The target is soluble cytochrome b562 from Vibrio: MLKKITILLLVMCFSPAWAHDDVQSSMRQIKKAFVDAAHSSSVEEMKGAMGRLDEIVSHLKQEEYQGDRGKTMKEGFQKLAVAIDQVKSELNQGNLQSAKDKLKAIDELRSEYHRKVR

The starting antibody Fv, with its heavy chain (HC) and light chain (LC) each numbered sequentially: VH: QVQLVQSGAEVKKPGSSVKVSCKASGGTFKYYIVSWVRQAPGQGLEWMGGIIVSYGTTNYAQKFQGRVTITADESSAYMELSSLRSEDTAVYYCATGYDFEGDQFFIYWGQGTLVTVSS VL: DIQMTQSPSTLSASVGDRVTITCRASQNINDDLAWYQQKPGKAPNLLIYKADFLKTGVPSRFSGSGSGTEFTLTISSLQPDDLATYYCQQDYSGITFGQGTKVEVK

The two are predicted to dock like this:
Amino acid sequence: MLKKITILLLVMCFSPAWAHDDVQSSMRQIKKAFVDAAHSSSVEEMKGAMGRLDEIVSHLKQEEYQGDRGKTMKEGFQKLAVAIDQVKSELNQGNLQSAKDKLKAIDELRSEYHRKVR
Amino acid sequence: QVQLVQSGAEVKKPGSSVKVSCKASGGTFKYYIVSWVRQAPGQGLEWMGGIIVSYGTTNYAQKFQGRVTITADESSAYMELSSLRSEDTAVYYCATGYDFEGDQFFIYWGQGTLVTVSS
Amino acid sequence: DIQMTQSPSTLSASVGDRVTITCRASQNINDDLAWYQQKPGKAPNLLIYKADFLKTGVPSRFSGSGSGTEFTLTISSLQPDDLATYYCQQDYSGITFGQGTKVEVK
């Protein structure tokens, strides 16, 4: 049975400094950006969605985190940022389908990360 | 963009079976959850069941359990409904979206397949 | 099964009117609700998912709100192109649709 756990859900568990509403808003916007990117019909449209995702993750990556759990969260955001850049690289080359394939790889990174921390 | 093209209309007798196909083009089909939704004349939408293409996992509405079989291959999904009755007369749609966290909202729809069951 | 009840079943409104359609779930479904538009003879079209996310390409006059058991679809200024039947759908547990709301232009 496949668990519906994301890197974003794990981050919520480690970030008590985030108010409930702020954290939920970030999670919802990240989900919207992923869905928009997955269903984009053009390179330009997908670039827009990936830009919004990149902005959210860049902010989360730069926040201060404490403890061993905080170190794990920071590593997760750094890996996600690299994966986002790989998708953007495909888009800069005009490769819409390859960008979508790499977007799915982010979902697989999430699944592997979940196994690592359970 | 994903396009879903369904097989043509069918006229069937009560007690027989029908198999409707749904061919996907564009996108990567293996990333999708494919559902079948029907609509009887003048009626609303009714979900019949679906398949997670990458895992082959199926889920059926209780009303159709035992009569419906949903399958998929690398580019198509299929719905077979057995023991047909006159109330199974409907337009049958395939509908799909990208499998992200198991969400099931239907971004792409086939054109529909009319199945008429009459003696 | 989770029952989805829409109201009204039919509404008639003038171009430019604000239109509100409600959908009630028989139990909590969090924000796992989508809205569809269906024109006669056509397949449904997704408008809104996760209660309030507007699908890219859908006109901004459409908006969704709600969580838990009560949800609304709003058309801020009805256009002739909005003549259609509207359905809500949950995916919290299984899949069920509301019975539909037919929108007619006066």

Every structure here is computed, and the effect of each substitution is inferred from those predictions rather than measured.

What happens with HC F100T, in CDR-H3? The predicted effect is strongly negative. HC F100 rests against target K31 and F34, and with threonine there the complex can no longer be placed reliably. A small, polar side chain probably cannot cover the hydrophobic surface offered by the target's aromatic ring and the stem of its lysine.

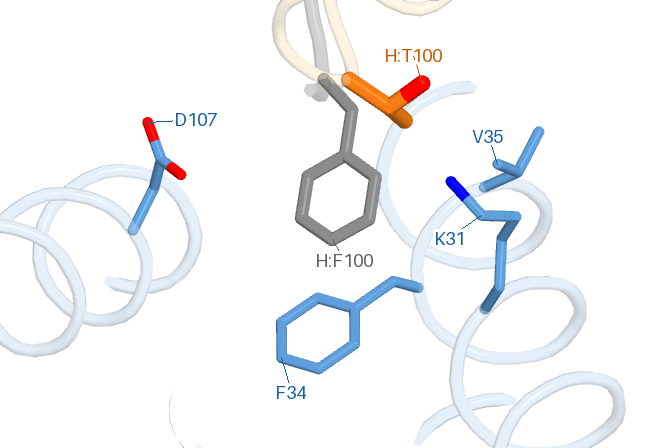
HC F100T overlaid on the earlier pose, with the old side chain in gray, the new one in orange and target K31, F34, V35 and D107 in blue. Here and below, any dashes link polar atoms that lie close in one sampled model; the text goes by what most predictions agree on, which may be fewer bonds.

How does HC T28I fare in CDR-H1? Predicted affinity falls sharply. The threonine hydrogen-bonds to target Q97 and D101, whereas the isoleucine candidate has no dependable binding geometry. Both side chains branch at the beta carbon, but only threonine has a hydroxyl, which is likely what this polar patch needs.

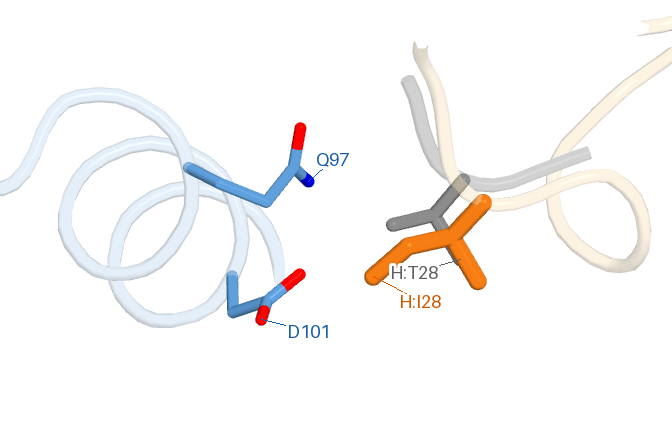
HC T28I overlaid on the earlier pose, beside target Q97 and D101.

What about a long, charged side chain in CDR-H3, with HC F100R? This candidate is predicted to bind far more weakly. The phenylalanine's contacts with target K31 and F34 give way to an uncertain pose. Arginine has ample length, but it lacks the nonpolar ring and would bring positive charge near target K31, either of which could explain the loss.

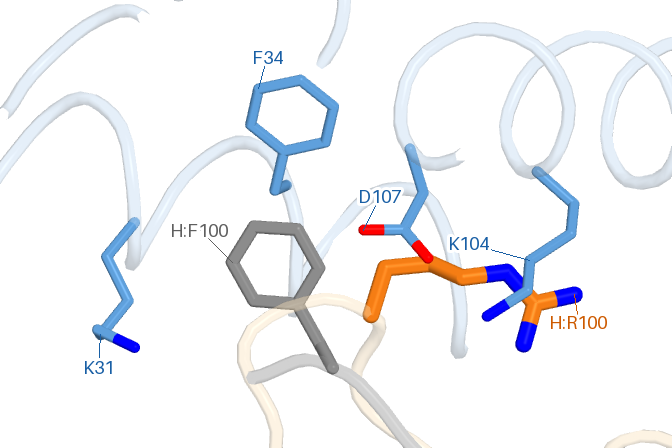
HC F100R overlaid on the earlier pose, among target K31, F34, K104 and D107.

And the same exchange in CDR-L2, LC F53R? The predicted effect is negative, and large. LC F53 lies against target R28 and K32, and no trustworthy complex emerges once it is replaced. A ring can sit comfortably along those long basic side chains, while another positive charge would be expected to repel them.

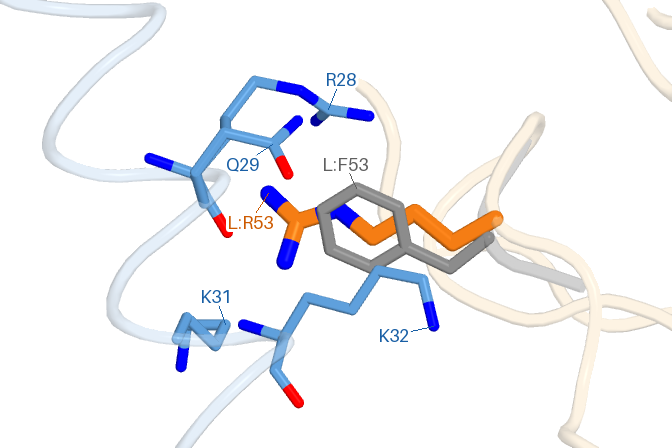
LC F53R overlaid on the earlier pose, near target R28, Q29, K31 and K32.

What does HC Y55R do in CDR-H2? Predicted affinity rises, and this becomes the best design so far. Neither the tyrosine nor the arginine keeps up a contact with the target. The pose shifts, however, and LC L54 gains a backbone hydrogen bond with target K32. The benefit may come through that repositioning, though the contacts do not reveal how arginine brings it about.

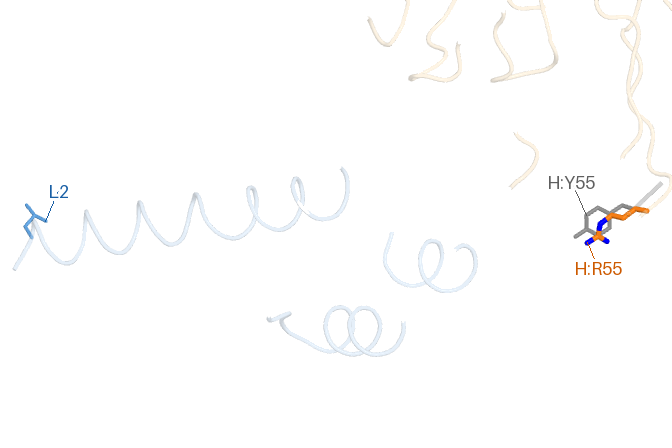
HC Y55R, shown with target L2.

With HC R55 in place, how much does HC I107V matter in CDR-H3? Predicted affinity is essentially unchanged, so isoleucine stays. Valine leans on target H39 just as isoleucine does, suggesting that the extra carbon is dispensable. Elsewhere, HC Y108 gains a hydrogen bond to the backbone of target H39 and LC Y49 gains one to target D36, while HC D99 loses its backbone hydrogen bond with target K104.

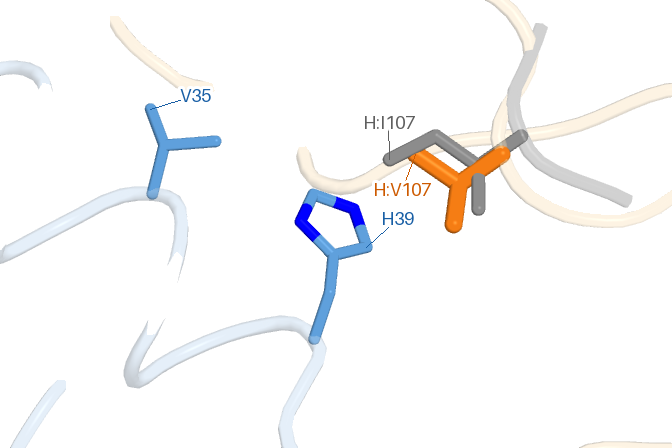
HC I107V next to target V35 and H39.

What follows from turning an acid into its amide, with LC D52N in CDR-L2? The candidate is predicted to bind much more weakly. The aspartate forms a salt bridge with target R28, and with asparagine the binding arrangement becomes doubtful. Since the two side chains are nearly the same size and shape, the negative charge is probably what matters.

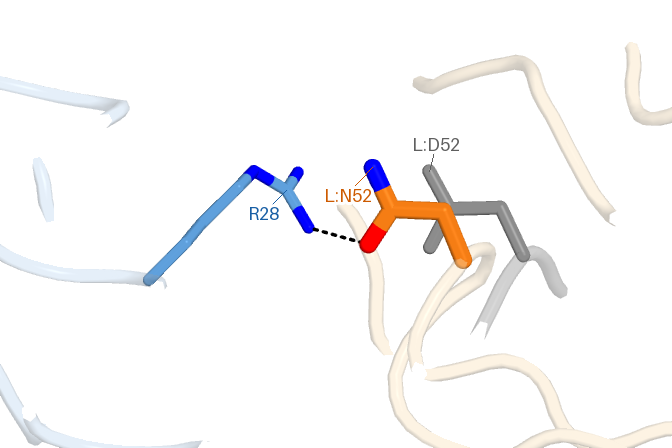
LC D52N with target R28.

How does CDR-H3 respond to HC G97N? The predicted effect is positive, and the substitution joins HC R55 in the best design so far. Glycine only grazes target H39, and asparagine does no more, so the contacts leave the gain unexplained. One possibility is that replacing a flexible glycine steadies the loop.

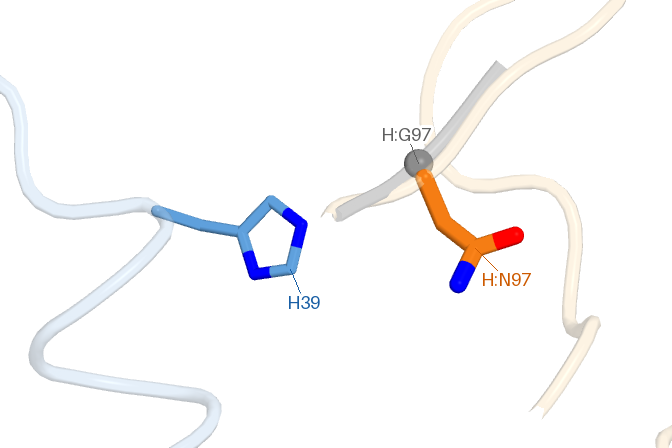
HC G97N beside target H39.

What comes of adding a negative charge to CDR-L3, through LC S93D? The predicted effect is neutral, and serine is retained. Neither side chain has a persistent contact with the target at this stage. Although the target carries many basic residues, an added acid presumably needs a partner within reach to be useful.

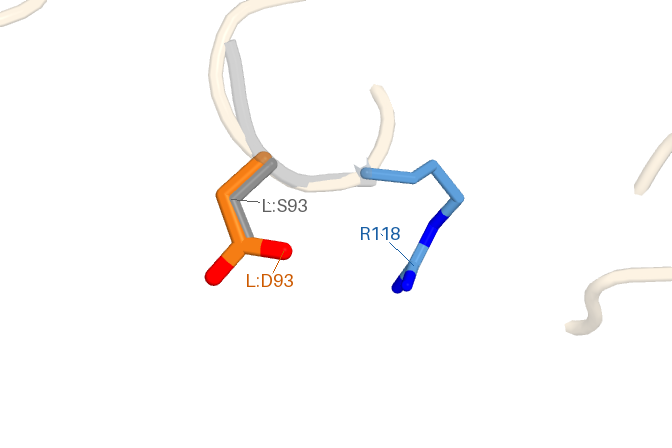
LC S93D, shown with target R118.

And a negative charge in CDR-H3, through HC Y98E? Predicted affinity drops steeply. The tyrosine nestles against target A38, H39 and K104, hydrogen-bonds through its own backbone to H39, and also bonds to the backbone of K104. The glutamate candidate yields no convincing pose. An acid might seem a good match for that lysine, but it probably cannot replace the broad surface of the ring.

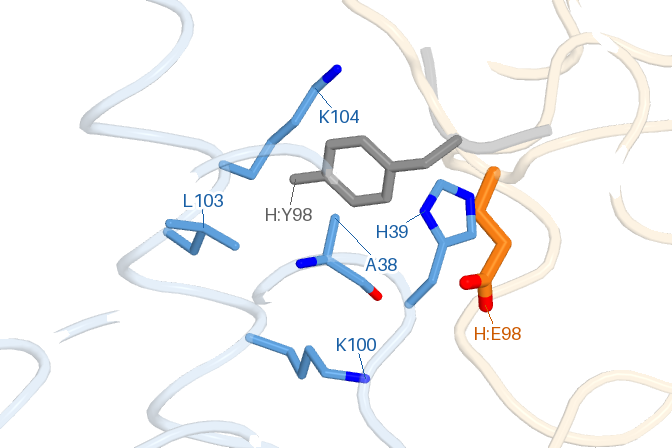
HC Y98E overlaid on the earlier pose, among target A38, H39, K100, L103 and K104.

What if the replacement is hydrophobic, as in HC Y98L? The predicted effect is again strongly negative. Leucine touches target F34 but gives up the tyrosine's contacts with A38, H39 and K104, and a new hydrogen bond from HC Y108 to target H39 does not compensate. Taken with the glutamate result, this suggests that the site depends on tyrosine's combination of reach, flat ring and hydroxyl.

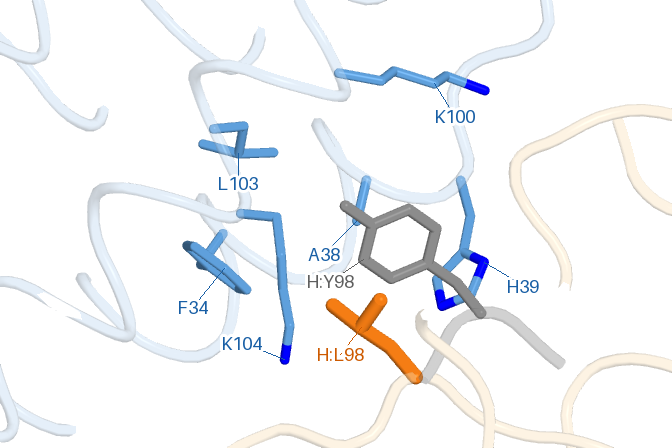
HC Y98L among target F34, A38, H39, K100, L103 and K104.

Where does LC T56D, in CDR-L2, leave the design? It is predicted to bind far more weakly. The threonine, which hydrogen-bonds to target D36 in the starting design, only brushes it in the best design so far. Aspartate ends up close to target E45, so repulsion between like charges is the likely cause. Even a position that contributes little contact can be costly to change.

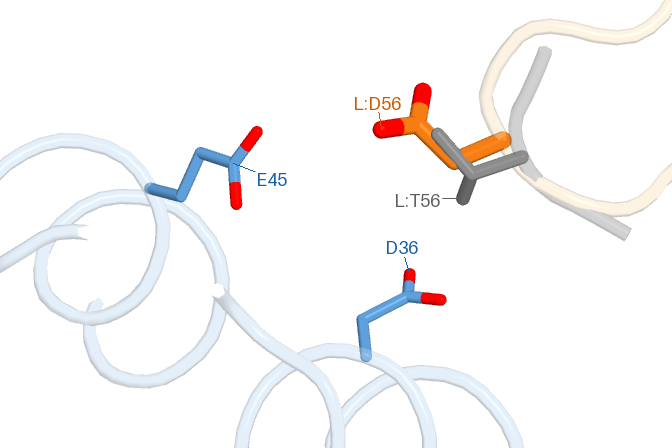
LC T56D near target D36 and E45.

What of a framework substitution, LC Y49I? Predicted affinity falls a long way. The tyrosine presses against target V35, and with isoleucine the prediction settles on no reliable complex. Isoleucine is a reasonable chemical partner for valine, so the trouble may be shape: a shorter, branched side chain may not fill the space that the ring occupies.

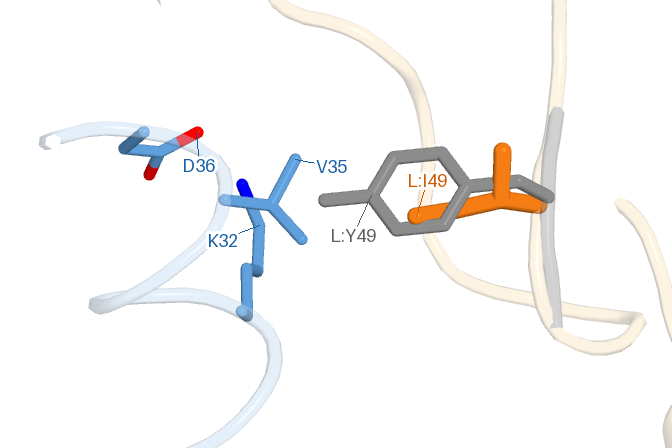
LC Y49I overlaid on the earlier pose, by target K32, V35 and D36.

What happens when one ring replaces another in CDR-H1, with HC Y31H? This candidate is predicted to bind more tightly and becomes the best design so far, keeping HC R55 and N97. Like tyrosine, histidine hydrogen-bonds to target D101 and sits against D101 and K104.

The differences appear in CDR-H3. HC Y98 gains a hydrogen bond to the backbone of target K100, and HC E101 gains a backbone hydrogen bond with target D107, although HC D99 also comes close to that like-charged residue. The smaller ring may let the neighboring loop settle more favorably.

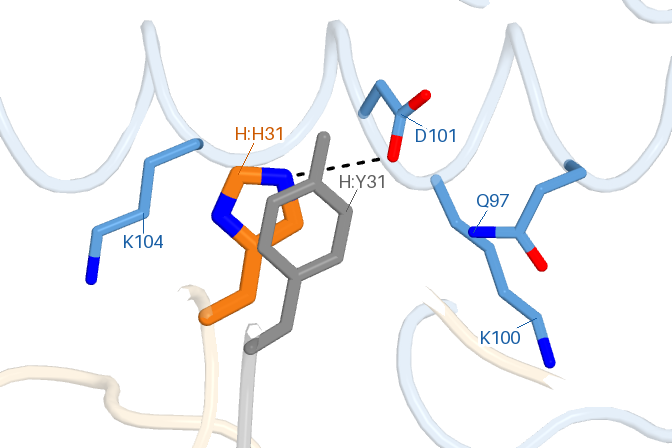
HC Y31H with target Q97, K100, D101 and K104.

How does a small nonpolar side chain do in CDR-H3, with HC F100V? The predicted effect is negative. Phenylalanine by now touches target K31, F34 and D107. Valine keeps K31 and F34 and picks up V35, but loses D107, and LC K50 no longer rests on target K31. The setback is milder than with threonine or arginine, though those were tried on an earlier design. Together they suggest that both nonpolar character and bulk count here.

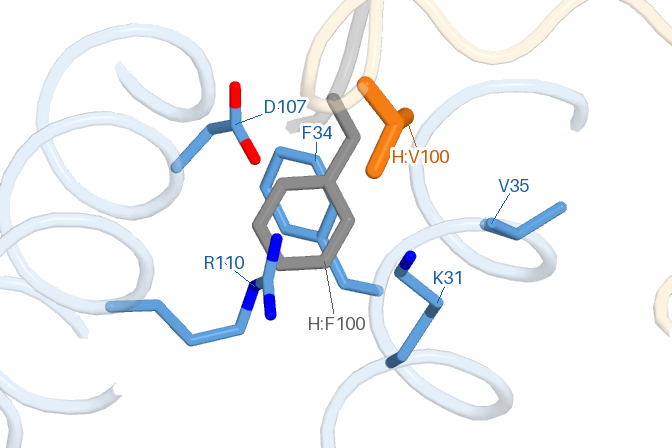
HC F100V among target K31, F34, V35, D107 and R110.

What does HC I107H do at the base of CDR-H3? Predicted affinity falls markedly. Histidine still meets target H39, but the surrounding contacts rearrange. HC F100 gains contacts with target A38, L103 and K104, while HC Q1 leaves target S41, HC Y98 leaves target F34, and HC H31 loses its hydrogen bond to target D101. Since valine is tolerated here, the wider, more polar ring probably disturbs how the loop is seated.

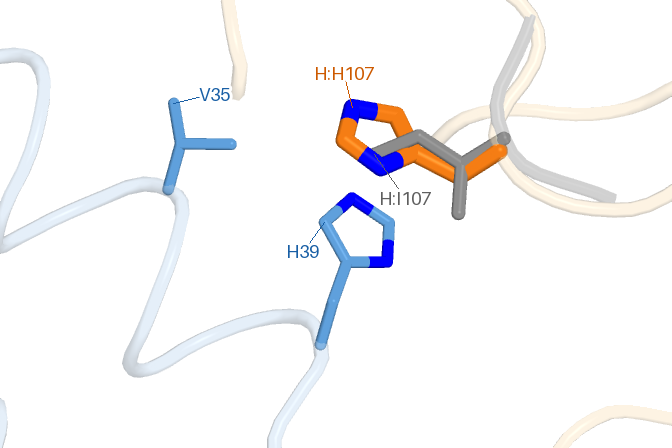
HC I107H next to target V35 and H39.

The best design overall carries HC Y31H, Y55R and G97N. It has a confidently modelled interface and is predicted to bind far more tightly than the starting antibody.

Its sequence is: VH: QVQLVQSGAEVKKPGSSVKVSCKASGGTFKHYIVSWVRQAPGQGLEWMGGIIVSRGTTNYAQKFQGRVTITADESSAYMELSSLRSEDTAVYYCATNYDFEGDQFFIYWGQGTLVTVSS VL: DIQMTQSPSTLSASVGDRVTITCRASQNINDDLAWYQQKPGKAPNLLIYKADFLKTGVPSRFSGSGSGTEFTLTISSLQPDDLATYYCQQDYSGITFGQGTKVEVK

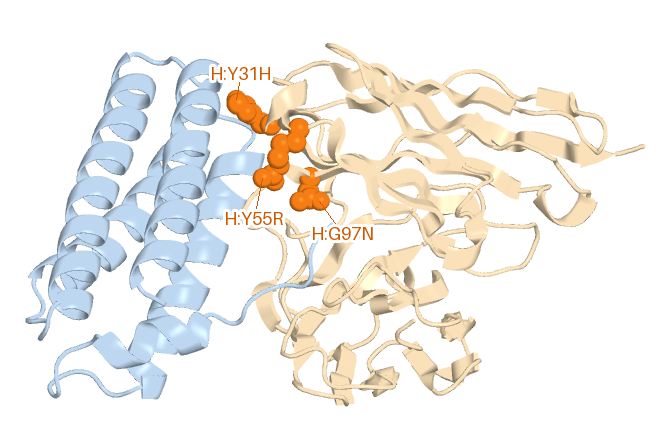
The whole final complex, with the target in pale blue, the binder in pale orange and the side chains that differ from the start as orange spheres.

So what does this target want from a binder? The predictions favor aromatic side chains along its helical face: tyrosine at HC 98 against target F34, A38, H39 and K104, phenylalanine at HC 100 against target K31 and F34, tyrosine at LC 49 against target V35, and phenylalanine at LC 53 against target R28 and K32. At HC 107, a branched aliphatic residue, either isoleucine or valine, suits target H39.

Around these, the predictions favor well-matched polar groups: an acid at LC 52 for target R28, a hydroxyl at HC 28 for target Q97 and D101, and histidine over tyrosine at HC 31 beside target D101. They also prefer arginine at HC 55 and asparagine at HC 97, for reasons that seem indirect. The final model includes further salt bridges, among them HC E101 and D103 with target K31 and LC D31 with target R28, but no candidate tests them.

What the predictions discourage is trading the central aromatics for aliphatic, small polar or charged residues, removing the charge at LC 52 or the hydroxyl at HC 28, placing an acid at LC 56 near target D36 and E45, or putting histidine at HC 107.